Design review of an antibody Fv against a Eubacteriales zinc-ribbon domain-containing protein

The starting design is an Fv with these heavy and light chains: VH: EVQLVESGGGLVQPGGSLRLSCAASGFTIDDDNLVWVRQAPGKGLEWVAFIDVNDDETYYADTMKGRFTISRDNSKNTLYLQMNSLRAEDTAVYYCTRRYKSPKDTPVWGQGTLVTVSS VL: DIQMTQSPSSLSASVGDRVTITCSASSSHGRIYWYQQKPGKSPKPWIYRTHNLDSGVPSRFSGSGSGTDFTLTISSLQPEDFATYYCQHSDFFSLTFGQGTKVEIK

It binds, in the model, to this target sequence, possibly one domain of the protein: MMKCDCEERIGLEINSYNLFINLKDFFEQQEQEGLFLDIKVDEPYYLWRNGNREVAYYATKWYKCKCCGCLWEFEYPDFPQKGFVKKYKDGIYNGTQVIDSKIK

Backbone model:
């Protein structure tokens, strides 16, 4: 029977290089062992609009757990931005932060 | 209007020191991450130093470590680069720039200030 | 040490040509940005996070790629596109620029 420990894990901000490497190795190991699927990132975590201009940031990786179906969103650090991991327990992505700016 | 203006460049002998300034207007430097980038004549771009607005941690490219110091003075809205033990290979135009932090942030580059390290 | 290989280092093309500039990084874990620089001017942000055009960048420009290999494409070269283009890779503690590609128009 396939087991996971996703319920015991939480999202976090990546504030050190060692933490980043440990997280990267963890997710890659889960994928290699067949517990997590590396799936297409098709929703941005950040969307800004100003009239005709749209700016979207997409996370580096999404992983879906085959056991519990939760979705993991993993944004690698993009110096000087530090990155993050977020969990979506029901596997439904709702993490897009939308900011609309008025057109002058 | 958002602007960055570098100053303090000039001619200096090897082993000498020079302090560059980057005056910001249209935004406050305690809100944004600023980076020093340089370009040797006829060459490409090379990052130099960065100071994180949130905790004032400083970061340097390996080749500048120990010789250059980035700092800021929020009361003057100005970023600084202290350059010591200068070498001929430090000859470049030095730019300060504001990087993206979020999609709404428009990157800004200054016009640059030339540093020439020569006997 | 992150290494960035940008090619070609220069090219010459006619108005209307399709131009492709490539950039390869020694790390697959960072983000790619592109800059345009004209002689005597500071670099201008051009493409951020691989494919997003900066404000005012004409739609004939596009960026693509993933992992270690990235491209900037000009679908129909115009006279105002004469410039040097730089890719820039960023990851946890480093920013690395490619050596640049000079685009000349005949």
């Amino acid at each position: 029977m396939m087991k996971c420990d996703c319920e015991e894990r939480i999202g976090l901000e990546i504030n050190s290089y060692n933490l980043f490497i440990n997280l990267k190795d963890f997710f890659e190991q889960q994928e290699q062992e067949g517990l997590f699927l590396d799936i297409k990132v098709d929703e941005p975590y950040y969307l800004w609009r100003n009239g005709n201009r749209e700016v979207a940031y997409y996370a580096t990786k999404w992983y879906k757990c085959k056991c519990c179906g939760c979705l993991w969103e993993f944004e690698y650090p993009d110096f000087p931005q530090k990155g993050f991991v977020k969990k979506y327990k029901d596997g439904i992505y709702n993490g897009t932060q939308v900011i609309d700016s008025k057109i002058k | 209007e958002v602007q960055l203006v570098e100053s303090g460049g000039g001619l200096v002998q090897p082993g000498g020191s020079l302090r560059l300034s980057c005056a910001a207007s249209g935004f406050t430097i305690d809100d944004d991450n600023l980076v020093w980038v340089r370009q040797a004549p006829g060459k490409g771009l090379e990052w130099v130093a960065f100071i994180d607005v949130n905790d004032d941690e400083t970061y340097y490219a390996d080749t500048m470590k120990g010789r250059f110091t980035i700092s800021r003075d929020n009361s003057k809205n100005t970023l600084y680069l202290q350059m010591n033990s200068l070498r001929a290979e430090d000859t470049a135009v030095y730019y300060c720039t504001r990087r993206y932090k979020s999609p709404k942030d428009t990157p800004v580059w200054g016009q640059g200030t030339l540093v020439t390290v020569s006997s | 040490d992150i290494q960035m290989t940008q090619s070609p280092s220069s090219l010459s093309a006619s108005v209307g040509d399709r131009v492709t500039i490539t950039c390869s990084a020694s790390s697959s874990h960072g983000r790619i940005y592109w800059y345009q620089q004209k002689p005597g001017k500071s670099p201008k942000p051009w493409i951020y996070r691989t494919h997003n055009l900066d404000s005012g960048v004409p739609s004939r420009f596009s960026g693509s790629g993933s992992g270690t290999d990235f491209t900037l494409t000009i679908s129909s070269l115009q006279p105002e596109d004469f410039a040097t283009y730089y890719c820039q890779h960023s990851d946890f503690f480093s920013l690395t620029f490619g050596q640049g590609t000079k685009v000349e128009i005949k």

Every structure here is predicted, and every effect on binding is a computational judgment of the modelled interface, not a measurement. Numbering is sequential along each chain.

The Fv sits around the target's Y76 to Q81 loop. Heavy R99, light R31 and light R49 form salt bridges with target D78 or E75, while heavy F50 and Y59 pack on target F79. Heavy CDR-H3 lies across the strands bearing target Y46, W48, V55 and Y57, and light F92 rests by target Y17 and F20. This design is the first incumbent.

1. The candidate takes heavy S to F at position 102, heavy P to F at 103 and light Y to W at 48. The old residues together cover target Y46, W48, V55 and Y57. With these mutations in the binder, predicted affinity falls sharply. No reliable pose emerges, perhaps because the larger rings crowd the strands.

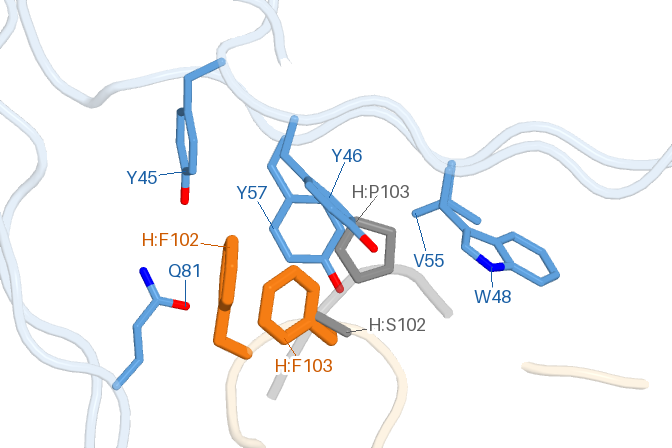
Heavy S102F and P103F near target Y46, W48 and Y57, with old side chains gray, new ones orange and target residues blue. The close-ups each come from a single predicted structure, whose polar contacts are dashed; the text follows the consensus of the predictions, so the two can differ.

2. Light N to D at position 52 joins light S to A at 90 and F to L at 93. Light S90 hydrogen-bonds to target D78; the others graze target A56, Y17 and F79. The substitutions greatly reduce predicted affinity. The model cannot place the Fv, and the missing serine hydroxyl is one possible cause.

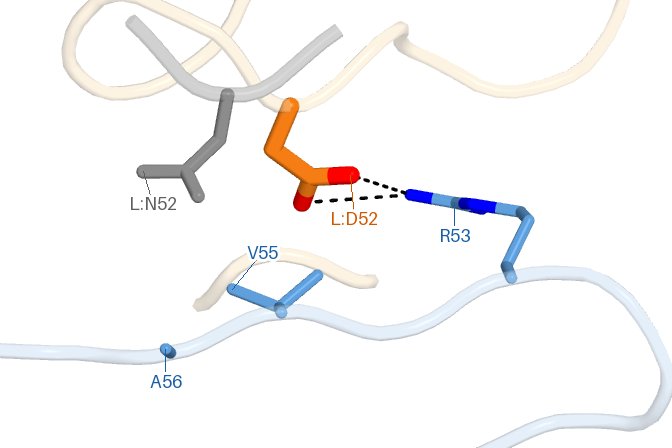
Light N52D near target R53, V55 and A56.

3. The heavy chain takes Y to H at position 100, K to D at 101 and S to P at 102. The first two bond to target Q81 through backbone, and the serine packs on target Y46. If these mutations are made, the binder is expected to bind much better, and this candidate becomes the incumbent. Heavy H100 hydrogen-bonds to target Y57, and heavy P102 packs on target Y45, Y46, Y57 and Q81. Proline may brace the loop against these rings, though credit is shared. The gain comes despite heavy D101 lying near the like-charged target D78.

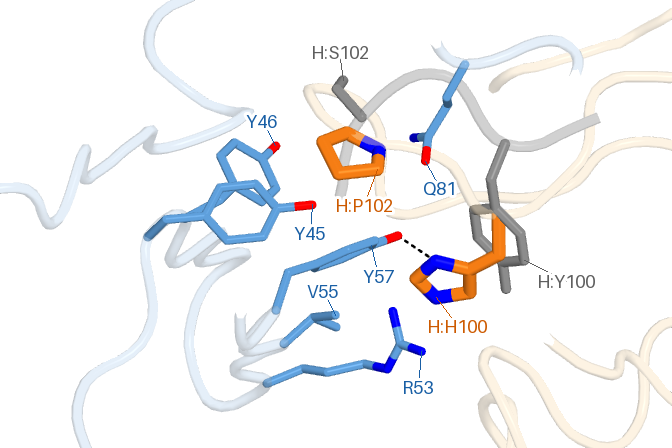
Heavy Y100H and S102P near target Y45, Y46, Y57 and Q81.

4. Heavy R to Y at position 99 comes with light H to Y at 29 and F to H at 92. The arginine bonds to target D78 and F79, the histidine touches target F20, and the phenylalanine covers target S16, Y17, F20 and P77. For predicted binding, the set is strongly detrimental. Light Y29 adds target Y76, but heavy Y99 only packs on target P80 and light H92 keeps only target Y17. Lost charge pairing and packing probably both matter.

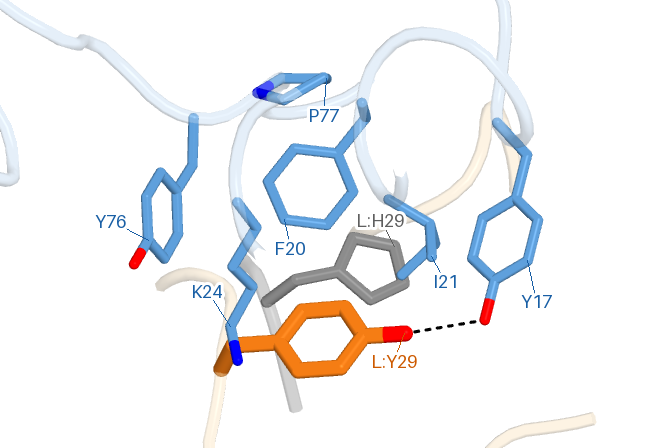
Light H29Y near target F20 and Y76.

5. Heavy D to P at position 105 is paired with light G to T at 30. The aspartate packs on target W48 and V55, and the glycine brushes target P77 and D78. Compared with the incumbent, the pair produces tighter predicted binding and is carried forward. Heavy P105 keeps the same partners, and a nonpolar ring plausibly suits them better than a carboxylate. Light T30 makes no lasting contact, though an indirect contribution is possible.

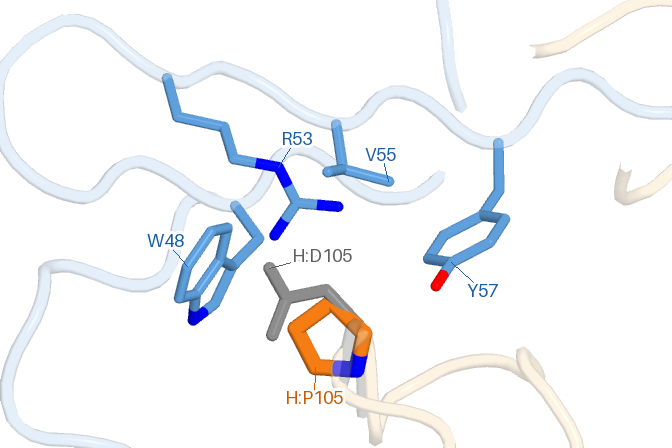
Heavy D105P near target W48 and V55.

6. The heavy chain takes G to N at position 26, F to M at 50 and D to E at 52. Heavy F50 packs on target F79 and P80; the others skim target K104 and K82. With these in the binder, predicted affinity holds, and the incumbent stays. Heavy M50 retains that packing, suggesting that a nonaromatic hydrophobe can serve. Heavy E52 meets target P80, and heavy N26 has no steady partner.

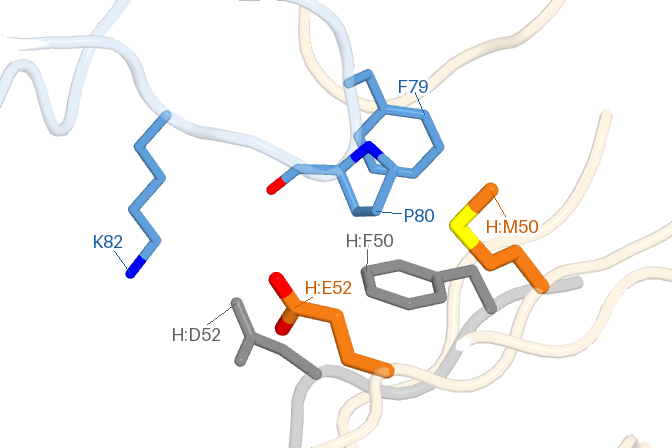
Heavy F50M and D52E near target F79, P80 and K82.

7. Heavy R to L at position 99 accompanies light R to M at 31 and R to G at 49. The heavy arginine pairs with target D78, and both light arginines with target E75. The substitutions severely reduce predicted affinity. No dependable pose remains, probably because the acidic patch loses its countercharges.

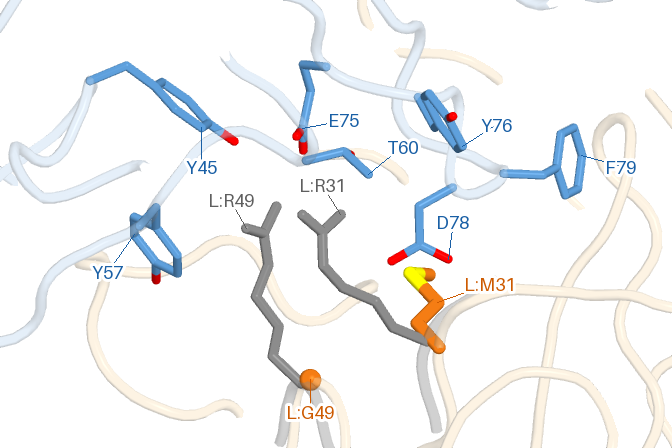
Light R31M and R49G, overlaid on the earlier pose, near target E75 and D78.

8. This candidate has heavy P to F at position 103 and light S to M at 94, where the old residues just reach target Y46 and F79, respectively. If both are made, the binder is expected to bind far worse. The pose is unresolved. Such faint contacts do not explain the loss, but the proline may set the loop's shape.

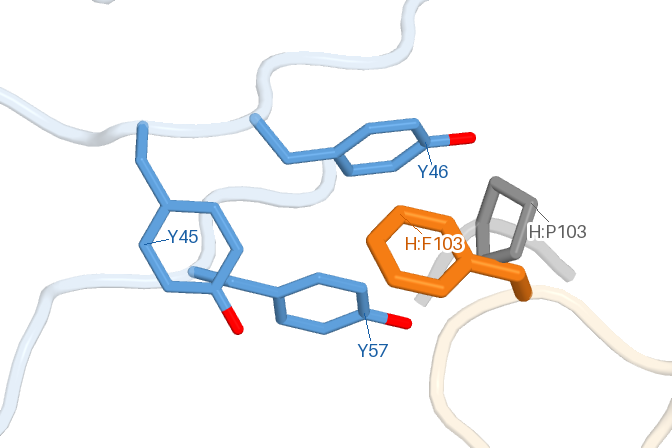
Heavy P103F near target Y45, Y46 and Y57.

9. Heavy K to F at position 104 comes with light F to Y at 93. The lysine packs on the target's own K104, and the phenylalanine on target F79. For predicted binding, the pair is beneficial, giving a new incumbent. Light Y93 packs on target Y17 and hydrogen-bonds to its backbone, while light F92 gains target N15. Heavy F104 only grazes target Y57, so the added hydroxyl is the likelier, though untested, explanation.

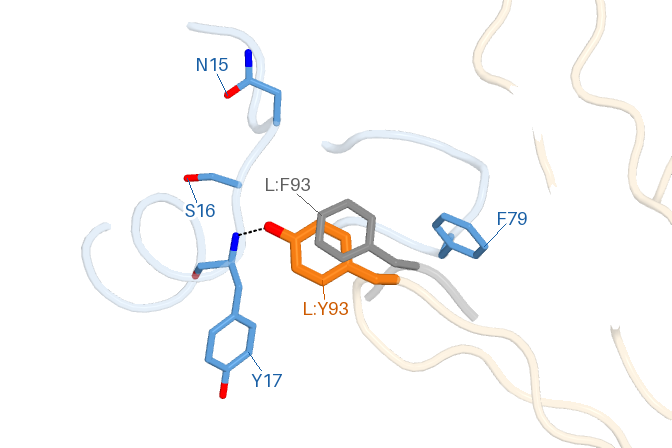
Light F93Y near target N15, S16, Y17 and F79.

10. Heavy R to P at position 99 joins light D to S at 91. The arginine holds target D78 and the F79 backbone; the aspartate skims target F79. Against the incumbent, these produce looser predicted binding. Heavy P99 packs on target P80, and light S91 stays marginal. New CDR-H3 contacts with target Y46 may partly offset the lost salt bridge.

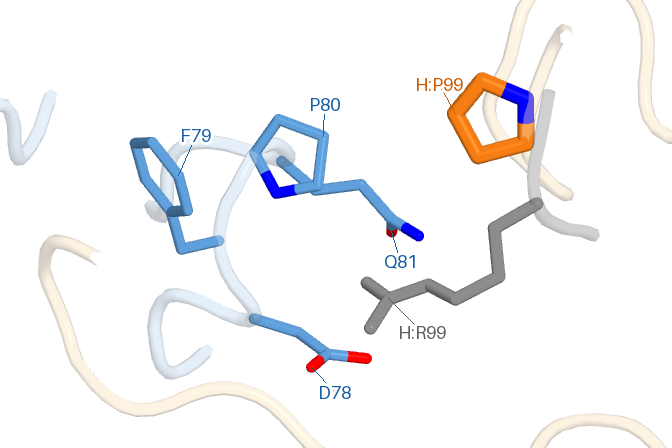
Heavy R99P near target D78, F79 and P80.

11. The mutations are heavy N to D at position 33 and light F to R at 92. The asparagine packs on target P80, and the phenylalanine on target N15, S16, Y17, F20 and P77. With both in the binder, predicted affinity drops steeply. The model finds no trustworthy placement; either new charge could be unwelcome on these uncharged surfaces.

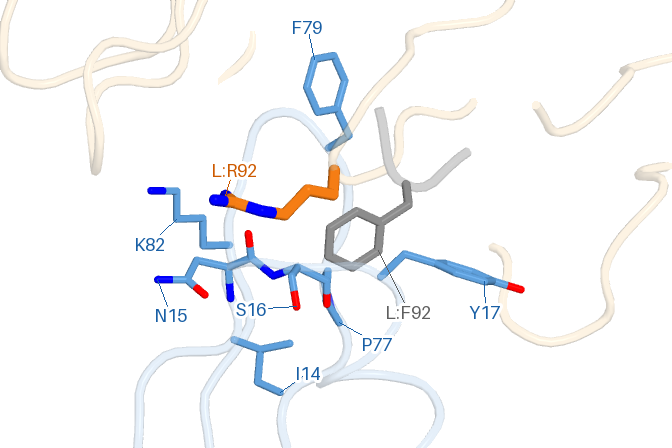
Light F92R, overlaid on the earlier pose, near target N15, Y17 and P77.

12. Light F to R at position 92, on that same patch, comes with heavy D to N at 32 and N to D at 54, neither in steady contact. The substitutions greatly reduce predicted affinity. Again the pose is uncertain, and suspicion falls on the shared arginine.

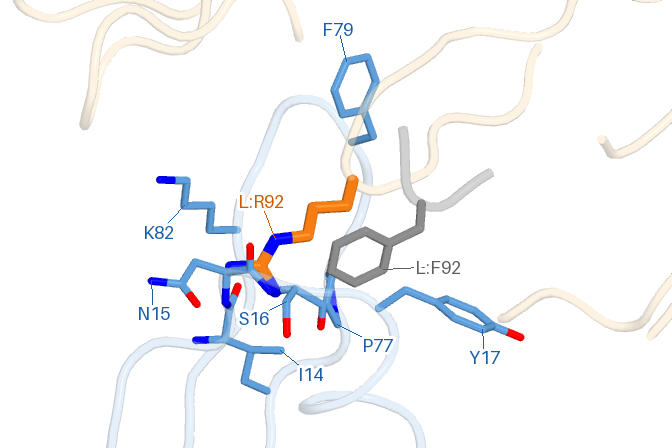
Light F92R, superposed on the earlier pose, near target S16, Y17 and P77.

13. Light F to R at position 92 is paired with light H to S at 51, which has no steady partner. If these are made, the binder is expected to bind much worse. Light R92 keeps only target Y17, and heavy W47, F50 and Y59 lose target F79, suggesting that the disturbance spreads across the interface.

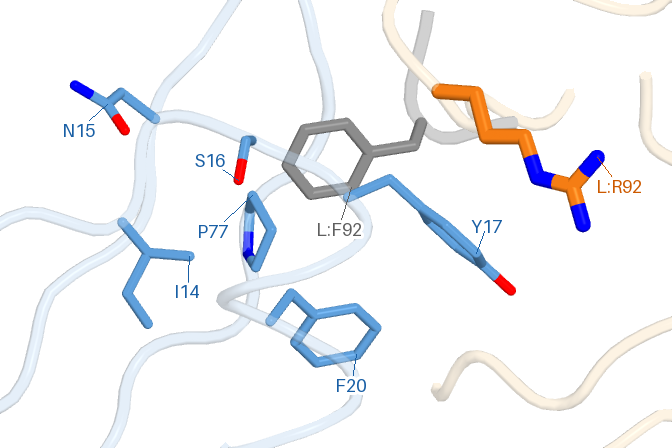
Light F92R near target Y17, F20 and P77.

14. Heavy V to E at position 53, a site without steady contact, accompanies light F to R at 92. For predicted binding, this is strongly detrimental. Heavy E53 finds no partner, and light R92 leaves the patch and just reaches target P80. Arginine seems a poor stand-in for the nonpolar ring.

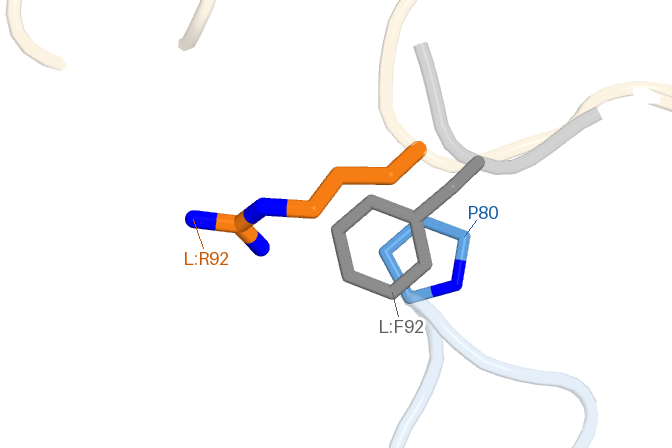
Light F92R near target P80, with the old binder overlaid on the new pose.

15. Heavy R to P at position 99 joins light H to I at 29 and F to R at 92. These replace the arginine on target D78, a histidine now without steady contact, and the ring by target Y17. Compared with the incumbent, they produce far looser predicted binding. Heavy P99 packs on target P80, light R92 keeps only target Y17, and the salt bridges to target K82 disappear. The drop exceeds that of candidate 10, again implicating light R92.

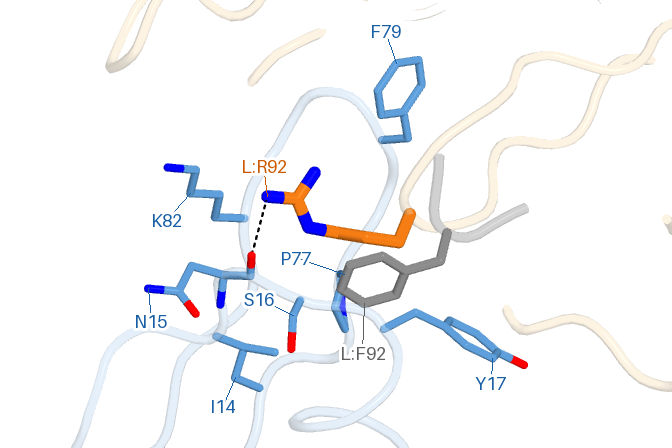
Light F92R near target N15, Y17 and P77.

16. The light chain takes D to S at position 91, which brushes target F79, and F to R at the neighboring 92. With these in the binder, predicted affinity falls sharply. No credible pose results. Light R92 is never tested alone, but it accompanies a large loss in every combination.

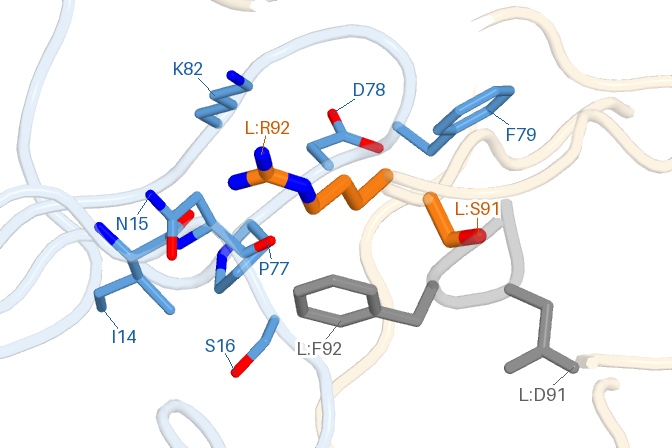
Light D91S and F92R, overlaid on the earlier pose, near target P77, D78 and F79.

17. Heavy N to Q at position 33 and P to L at 103 come with light S to R at 90. The old residues pack on target P80, Y46 and F79, respectively, and the serine also bonds to the target F79 backbone. The substitutions greatly reduce predicted affinity. The Fv cannot be placed reliably, perhaps because larger side chains crowd these sites.

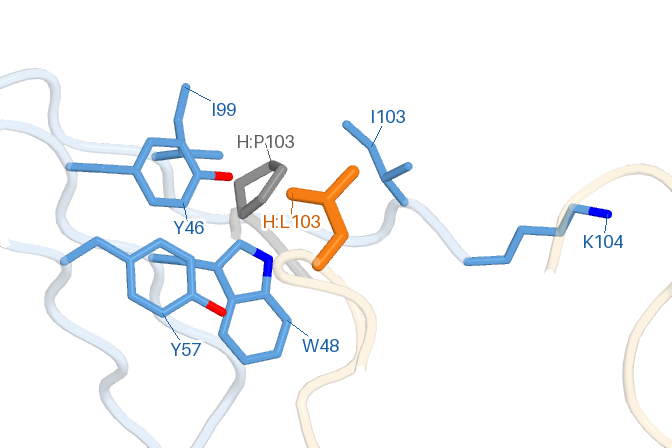
Heavy P103L near target Y46, W48 and Y57.

The best design is candidate 9, predicted to bind far better than the start, with a confidently modelled interface. It carries heavy H100, D101, P102, F104 and P105, and light T30 and Y93: VH: EVQLVESGGGLVQPGGSLRLSCAASGFTIDDDNLVWVRQAPGKGLEWVAFIDVNDDETYYADTMKGRFTISRDNSKNTLYLQMNSLRAEDTAVYYCTRRHDPPFPTPVWGQGTLVTVSS VL: DIQMTQSPSSLSASVGDRVTITCSASSSHTRIYWYQQKPGKSPKPWIYRTHNLDSGVPSRFSGSGSGTDFTLTISSLQPEDFATYYCQHSDFYSLTFGQGTKVEIK

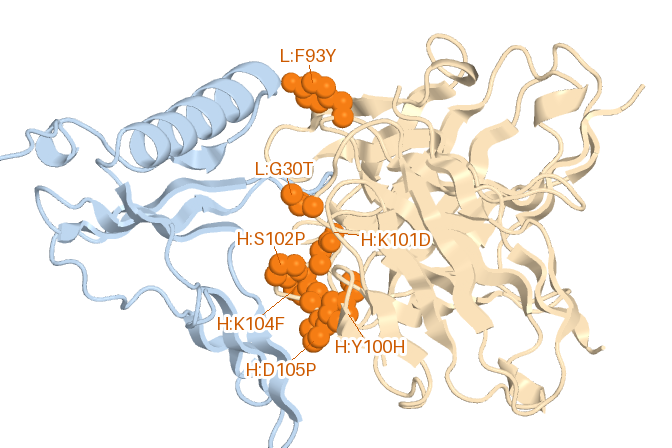
The final complex, with the target pale blue, the binder pale orange and side chains that differ from the start as orange spheres.

The predictions favor positive charge facing target E75 and D78, supplied by heavy R99 and light R31 and R49. They favor hydrophobic cover for target F79 and P80, with F or M at heavy 50, and a small hydroxyl at light 90. Against the target's aromatic strands, they prefer H at heavy 100 and prolines at heavy 102, 103 and 105. Around target Y17, they favor F at light 92 and a hydrogen-bonding Y at light 93. They argue against removing the interface arginines, enlarging heavy 103 and, most consistently, putting arginine at light 92. Since every candidate combines mutations, each single-position preference remains an inference.